Antibody variants against an armadillo repeat protein

The target was an armadillo repeat-containing protein from the plant group Petrosaviidae, possibly a single domain of it. Its site was mostly helical, with hydrophobic side chains lying among charged and polar ones.

Target sequence: MGDNLLQQSISLLHVKDPLFKRMGASRLSRYAIDDERRVRVVEMGGVPGLLNMLETGKDDKTRKEALKALVALSYSGVAAEALHQAGAVPIVNSTPNSSEHAEVEVYRSSLLKRFEELKT

Starting antibody Fv: VH: EVQLVQSGAEVKKPGESLKISCKGSGYSFRFARIGWVRQMPGKGLEWMGIIFPVSSNARYSPSFQGQVTISADKSITTAYLQWSSLKASDTAMYYCARIWWYIALDYWGQGTLVTVSS VL: DIVMTQTPLSSPVTLGQPASISCRSSQSLFDLIVINFLSWLQQRPGQPPRLLIYDTSNRASGVPDRFSGSGAGTDFTLKISRVEAEDVGVYYCMQSHPLSATFGGGTKVEIK

The predicted pose of the binder on its target:
Amino acid sequence: MGDNLLQQSISLLHVKDPLFKRMGASRLSRYAIDDERRVRVVEMGGVPGLLNMLETGKDDKTRKEALKALVALSYSGVAAEALHQAGAVPIVNSTPNSSEHAEVEVYRSSLLKRFEELKT
Amino acid sequence: EVQLVQSGAEVKKPGESLKISCKGSGYSFRFARIGWVRQMPGKGLEWMGIIFPVSSNARYSPSFQGQVTISADKSITTAYLQWSSLKASDTAMYYCARIWWYIALDYWGQGTLVTVSS
Amino acid sequence: DIVMTQTPLSSPVTLGQPASISCRSSQSLFDLIVINFLSWLQQRPGQPPRLLIYDTSNRASGVPDRFSGSGAGTDFTLKISRVEAEDVGVYYCMQSHPLSATFGGGTKVEIK
Repeated sequence: MGDNLLQQSISLLHVKDPLFKRMGASRLSRYAIDDERRVRVVEMGGVPGLLNMLETGKDDKTRKEALKALVALSYSGVAAEALHQAGAVPIVNSTPNSSEHAEVEVYRSSLLKRFEELKT
Repeated sequence: EVQLVQSGAEVKKPGESLKISCKGSGYSFRFARIGWVRQMPGKGLEWMGIIFPVSSNARYSPSFQGQVTISADKSITTAYLQWSSLKASDTAMYYCARIWWYIALDYWGQGTLVTVSS
Repeated sequence: DIVMTQTPLSSPVTLGQPASISCRSSQSLFDLIVINFLSWLQQRPGQPPRLLIYDTSNRASGVPDRFSGSGAGTDFTLKISRVEAEDVGVYYCMQSHPLSATFGGGTKVEIK
């Protein structure tokens, strides 16, 4: 994904319609497959966009897609630290579980475990 | 409190090198971007380029590509703007400013006046 | 390569009266491909610029409510409802996206 496509994906996180927010987050999840790409998401401002999407999301599907992208980023130490520094812990902790979308709990637990590992 | 503190005024001759600094504090330096802006005497604002401290990657406005070097040292929370060979036309005020989230240039340094004359 | 055009170049205003500054972009800032943000900066005489309005209409911290921003597409406006002496200076609109910014030419606000 070139810089234009990455910028587009991050821009979609700011569109009012949750369909476009989910499209952006889904693209970032698929993009963030190695350390270099995760760092590029961080440097282009993807972290605050995803956290805002999670915090303000009004449905489980939207929160799920945000969490999925955050998990994908969390596999790299630099990106996980960026999430932590951006205030991800309280936002992730306050995310409600979903009976319809069981992945939400898995993603929450994965992120919180990653943040605990940064303390050590 | 977010602060950007720039290095002091410089008086230089054409052909000399120069590196000016912008030290950030009160925020997570490596996760915000720093932009550089030129203001020639009596003129408006000109975008020069940006540094991503996380990766140390820089991007330049076409007008400034190859004319300056933008860099950062995360360990001392400092961004730099650098010339290898100054020209008289480089005489200007130079500002650094922070880009935080999608709020661009939300905090500005005090400026560094660079005077280049024989 | 977005060009930002400001009008007027100079706005002399009587104290307590309104001022209105326009900024026009060469391309729409609300493109679903890449979203560009519109901000307003204030530069008082002898001072660095400061952020006044971001994302078209949001006042930055500490900015009085006499400043308001509006606009969409290619046309944006900064309004000062009642100009005070401290509002003298140059105002710039600015377009930004993750990699760069572009400034308008500036509008000087001064007291008649």

All structures were generated by a model, and effects on binding were predicted from them rather than measured. Residues were numbered sequentially along each chain, not by an antibody scheme. Each variant was built on and compared with the parent sequence, the best design up to that point.

The first variant had lysine in place of heavy-chain Ser55, a CDR-H2 residue hydrogen-bonded to target Glu43. It was disfavored by the calculation, and no reliable pose emerged. Although lysine complements glutamate in charge, it may have been too long to preserve the serine's close contact.

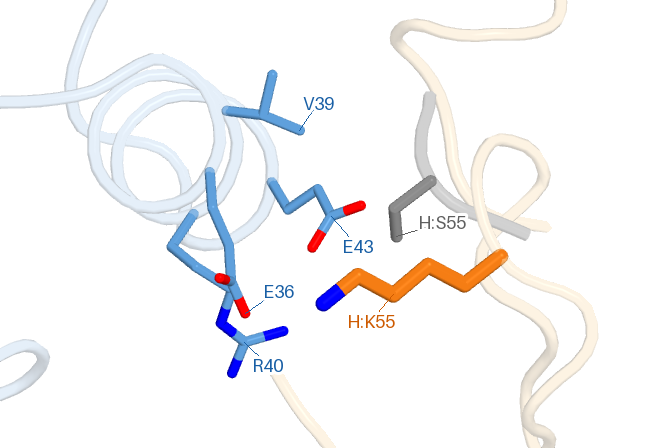
Lysine in place of heavy-chain Ser55 near target Arg40 and Glu43, with the old side chain gray, the new one orange and target residues blue. The close-ups each come from a single predicted structure, whose polar contacts are dashed; the text goes by what most predictions agree on, which may be fewer bonds.

In CDR-L1, arginine was tried in place of light-chain Leu32, which lay against target Phe20. The calculation disfavored the substitution and left the antibody's placement uncertain. A charged group was presumably a poorer partner for the nonpolar ring.

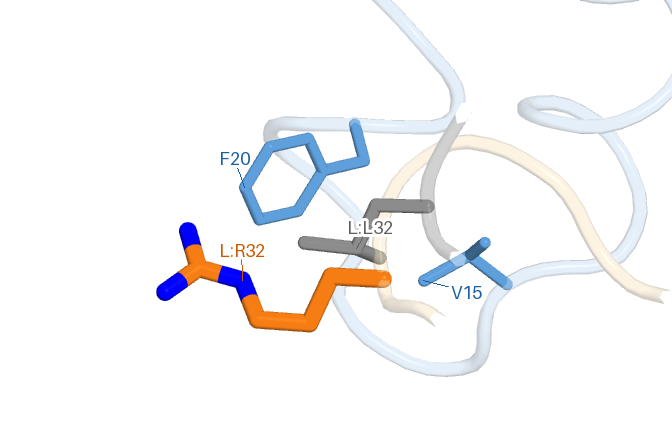
Arginine in place of light-chain Leu32, with target Val15 and Phe20.

Light-chain Ile35, in the same loop, touched target Ser11 and shared a backbone hydrogen bond with it. Valine in its place was disfavored. No dependable complex was modelled, but the shorter side chain may have filled the space less well.

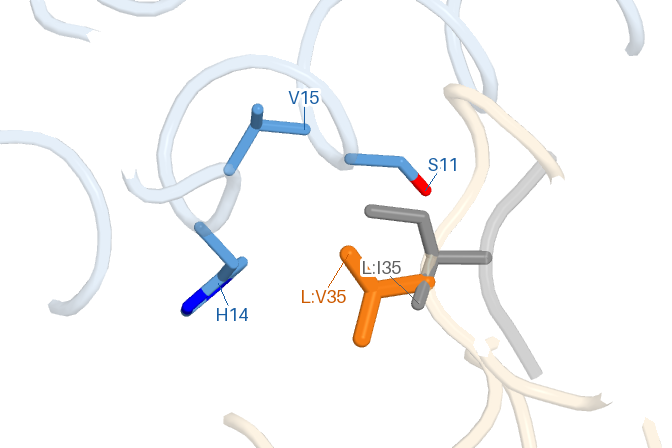
Valine in place of light-chain Ile35, with target Ser11, His14 and Val15.

A double variant carried serine in place of heavy-chain Val54 and isoleucine in place of heavy-chain Trp101. The valine, in CDR-H2, had touched target Val39, and the tryptophan, in CDR-H3, target Pro48. This pair was disfavored and gave no convincing pose. Both substitutions removed nonpolar surface, and either could have been responsible.

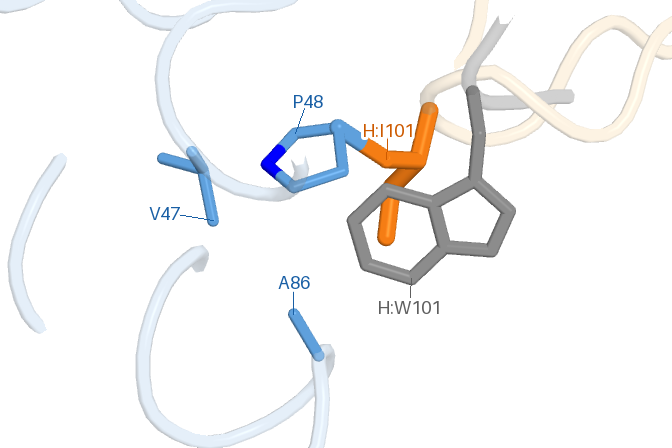
Isoleucine in place of heavy-chain Trp101, with target Val47, Pro48 and Ala86.

Next came tyrosine in place of heavy-chain Phe31, which met target Val42, Ala82 and Gln85 from CDR-H1, and tryptophan in place of heavy-chain Tyr102, which met target His14 from CDR-H3. The calculation favored the parent sequence, still the starting design. The variant could not be positioned reliably, so a buried hydroxyl or an oversized ring remained only possible causes.

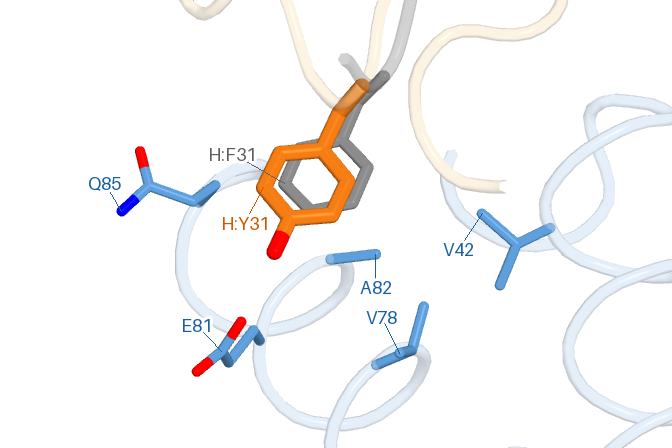
Tyrosine in place of heavy-chain Phe31, with target Val42, Ala82 and Gln85.

Leucine was then put in place of heavy-chain Val54, the neighbor of target Val39. Strongly favored by the calculation, this variant became the parent sequence. Leucine kept the contact and also reached target Val42 and Val78. Its extra carbon probably let it fill a hydrophobic patch that valine only bordered, a reading consistent with the earlier serine variant.

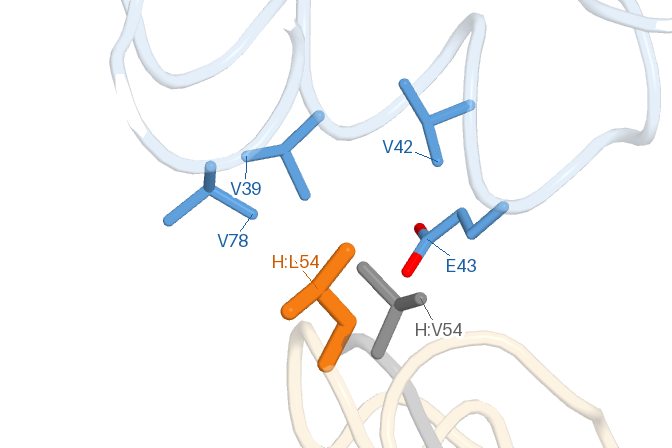
Leucine in place of heavy-chain Val54, with target Val39, Val42 and Val78.

Within CDR-H3, isoleucine in place of heavy-chain Trp101 was combined with leucine in place of heavy-chain Tyr102. The tryptophan rested on target Pro48, while the tyrosine had no consistent partner in this parent. The combination was disfavored. Isoleucine still touched Pro48 and leucine met target His14, but heavy-chain Arg33 lost its hydrogen bond to the backbone of target Glu43, perhaps an indirect cost of reshaping the loop.

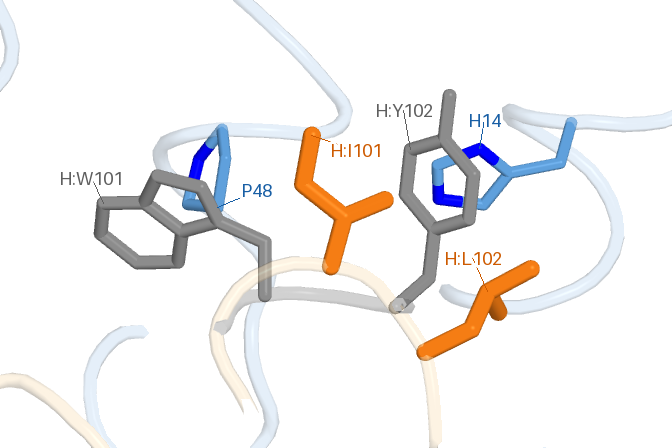
Isoleucine and leucine in place of heavy-chain Trp101 and Tyr102 near target His14 and Pro48, with the old binder overlaid on the new pose.

Another variant had arginine in place of heavy-chain Asn57, which grazed target Arg40 and Glu43 from CDR-H2, and threonine in place of heavy-chain Trp101, on target Pro48. The calculation favored it, and both substitutions were carried forward. Threonine retained the proline contact, while arginine found no steady partner. Elsewhere, heavy-chain Trp100 reached target Ala86, light-chain Ile35 reached target Val15, and heavy-chain Arg59 no longer sat near the like charge of target Arg40. These adjustments may have supplied the gain, which could not be assigned to either substitution alone.

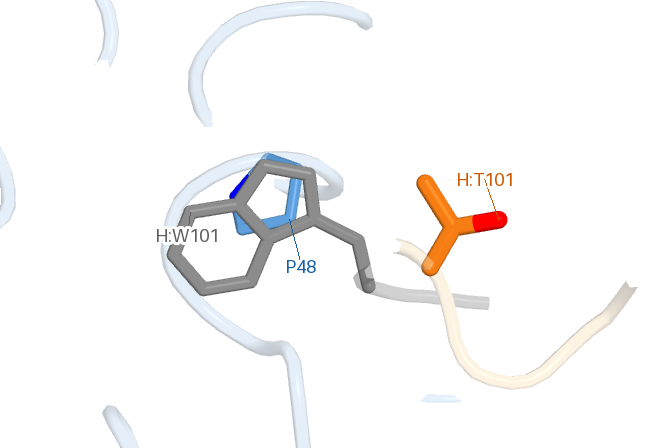
Threonine in place of heavy-chain Trp101 near target Pro48, with the old binder overlaid on the new pose.

Tyrosine in place of heavy-chain Arg33 was paired with leucine in place of light-chain Ile33. The CDR-H1 arginine had hydrogen-bonded to the backbone of target Glu43 and lain against target Met44, and the CDR-L1 isoleucine had shared a backbone hydrogen bond with target Gln8. The variant was strongly disfavored and had no well-defined pose. Losing the arginine's contacts was a plausible cause, though the light-chain substitution could have contributed.

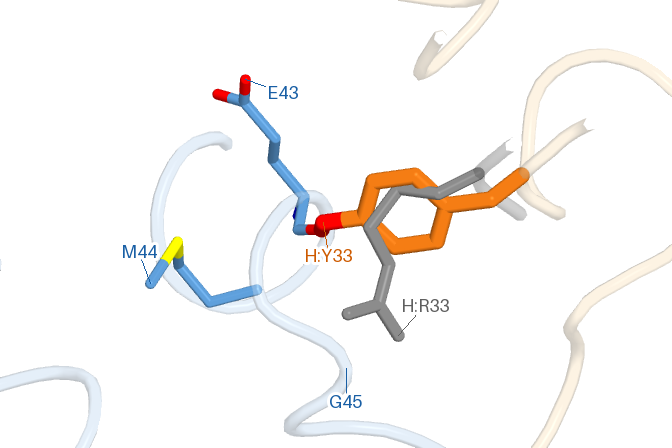
Tyrosine in place of heavy-chain Arg33, with target Glu43, Met44 and Gly45.

Tryptophan returned in place of heavy-chain Thr101, on target Pro48, together with phenylalanine in place of light-chain Ile35, which touched target Ser11, Leu12 and Val15. The calculation disfavored the pair. Tryptophan added contacts with target His14, Gly49 and Asn52, heavy-chain Arg57 formed a salt bridge with target Asp3, and light-chain Asp55 hydrogen-bonded to target His14. However, phenylalanine missed Leu12, and heavy-chain Trp100 left target Ala86. Such mixed changes did not clearly explain the outcome.

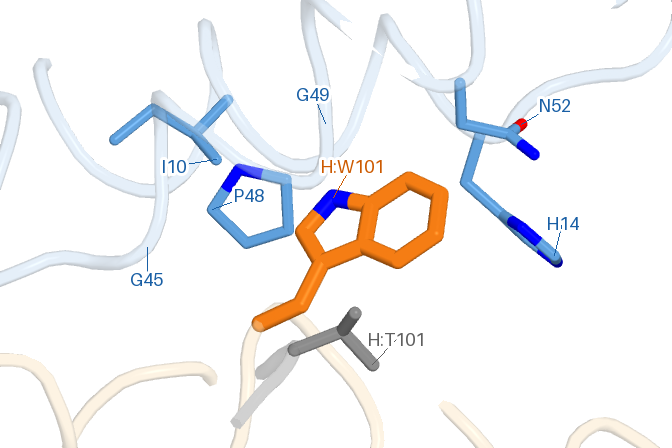
Tryptophan in place of heavy-chain Thr101, with target His14, Pro48, Gly49 and Asn52.

Heavy-chain Arg59, in CDR-H2, formed a salt bridge with target Asp3. Histidine was tried in its place, along with asparagine in place of light-chain Ile35, the partner of target Ser11, Leu12 and Val15. This variant was disfavored. Histidine made no lasting contact, and asparagine only brushed target Gln8 and Ser11. Light-chain Phe30 and His97 also lost their packing against target Val15 and Gln7, respectively. The missing charge pair and nonpolar contacts may both have mattered.

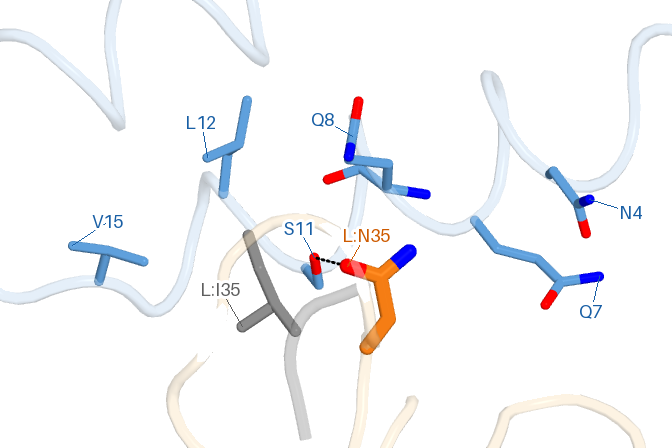
Asparagine in place of light-chain Ile35, with target Gln8, Ser11, Leu12 and Val15.

Serine was put in place of heavy-chain Phe52, whose ring lay against target Glu43 and Met44 from CDR-H2. The calculation strongly disfavored it. Serine touched only Glu43, heavy-chain Ser55 lost its backbone hydrogen bond with that residue, and light-chain His97 no longer packed against target Gln7. The ring probably both covered the methionine and supported surrounding contacts.

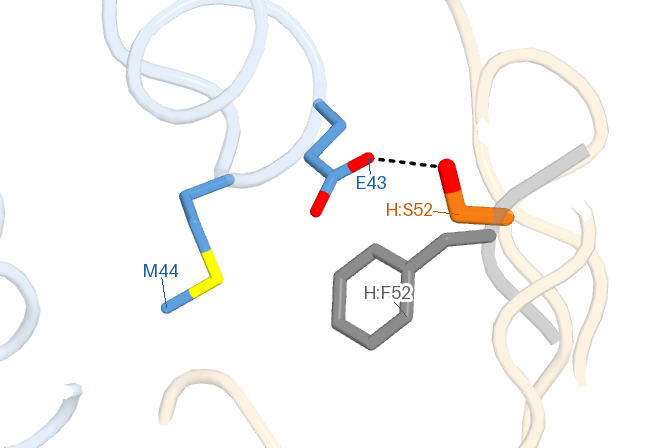
Serine in place of heavy-chain Phe52, with target Glu43 and Met44.

A further variant had serine in place of heavy-chain Arg33 and histidine in place of heavy-chain Phe52, both of which had engaged target Glu43 and Met44. It was heavily disfavored. Each new residue hydrogen-bonded to the Glu43 backbone, but neither touched Met44. Heavy-chain Leu54 and Ser55 also lost contacts with Glu43, and heavy-chain Phe31 with target Val78. Polar bonds apparently could not replace packing around the methionine.

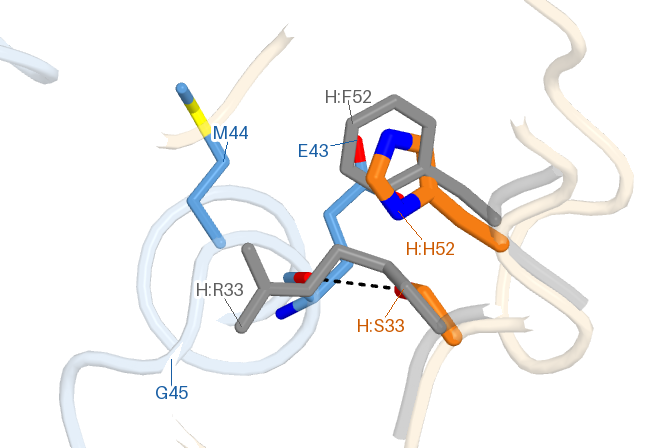
Serine and histidine in place of heavy-chain Arg33 and Phe52, with target Glu43 and Met44.

Tyrosine in place of heavy-chain Arg33, at target Glu43 and Met44, was next combined with histidine in place of light-chain Phe37, a CDR-L1 residue against target Ser11 and His14. The parent sequence was favored by a wide margin. The variant yielded no trustworthy pose, and the recurring outcome pointed toward a need for Arg33 without isolating it.

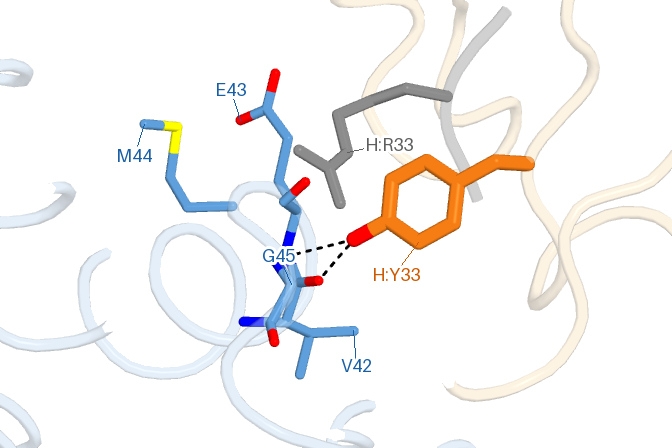
Tyrosine in place of heavy-chain Arg33, with target Val42, Glu43 and Met44.

Proline in place of heavy-chain Tyr102 accompanied asparagine in place of light-chain His97. The tyrosine touched target His14 in this parent, and the CDR-L3 histidine both packed against and hydrogen-bonded to target Gln7. The variant was favored by the calculation and became the parent sequence. Proline kept the His14 contact, now joined by heavy-chain Thr101, whereas asparagine scarcely reached Gln7. Proline may have held CDR-H3 in a suitable shape, but the two effects were not separated.

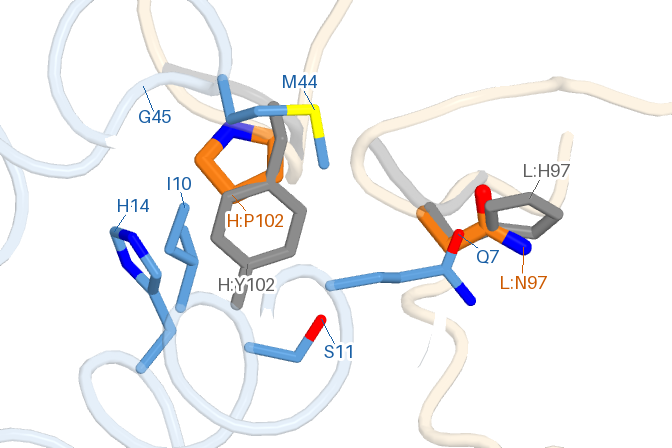
Proline in place of heavy-chain Tyr102 and asparagine in place of light-chain His97, with target Gln7 and His14.

Histidine was tried in place of heavy-chain Arg33, with tyrosine in place of light-chain Ile35. The arginine had hydrogen-bonded to the backbones of target Glu43 and Met44 and rested on the latter, while the isoleucine had covered target Ser11, Leu12 and Val15. The calculation strongly disfavored this variant, and the pose shifted. Histidine held only Glu43, and tyrosine met Ser11 and target His14. Although some contacts formed elsewhere, heavy-chain Phe52 also left Met44, again suggesting a cost for uncovering the methionine.

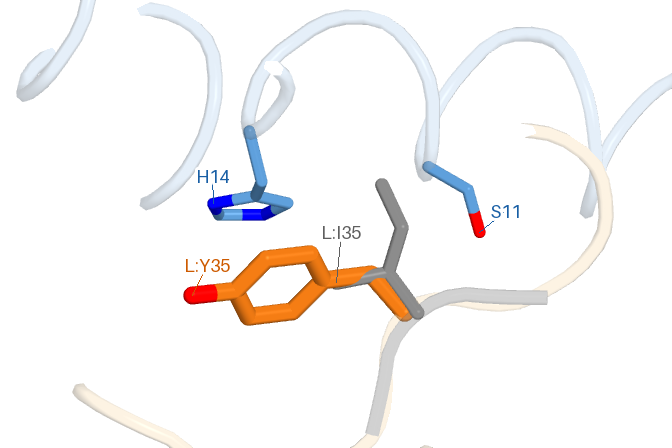
Tyrosine in place of light-chain Ile35 near target Ser11 and His14, with the old binder overlaid on the new pose.

The best design therefore differed from the start by heavy-chain Leu54, Arg57, Thr101 and Pro102 and light-chain Asn97. It was strongly favored over the starting antibody, and its interface was predicted with confidence.

Final sequence: VH: EVQLVQSGAEVKKPGESLKISCKGSGYSFRFARIGWVRQMPGKGLEWMGIIFPLSSRARYSPSFQGQVTISADKSITTAYLQWSSLKASDTAMYYCARIWTPIALDYWGQGTLVTVSS VL: DIVMTQTPLSSPVTLGQPASISCRSSQSLFDLIVINFLSWLQQRPGQPPRLLIYDTSNRASGVPDRFSGSGAGTDFTLKISRVEAEDVGVYYCMQSNPLSATFGGGTKVEIK

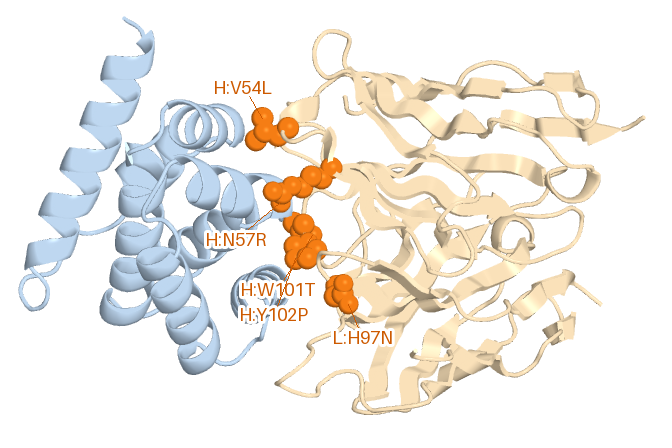
The whole final complex, with the target pale blue, the binder pale orange and side chains that differ from the start as orange spheres.

The predictions favored a binder that covered the target's hydrophobic side chains closely. Single substitutions gave the clearest support for leucine at heavy-chain position 54, against target Val39 and Val78, and phenylalanine at heavy-chain 52, over target Met44. They also supported a small hydrogen-bonding serine at heavy-chain 55 beside target Glu43, leucine at light-chain 32 on target Phe20, and isoleucine at light-chain 35 along target Ser11, Leu12 and Val15.

Paired substitutions gave less direct support for heavy-chain Arg33 on the target backbone at Glu43 and Met44, heavy-chain Arg59 opposite target Asp3, and phenylalanines at heavy-chain 31 and light-chain 37. Compact residues at heavy-chain 101 and 102 sufficed for target Pro48 and His14. Heavy-chain Arg57, which ended near the like charge of target Arg40, and light-chain Asn97 remained of uncertain value. The predictions argued against uncovering target Met44, putting polar groups at the nonpolar contacts, and adding bulk merely to touch more of the target.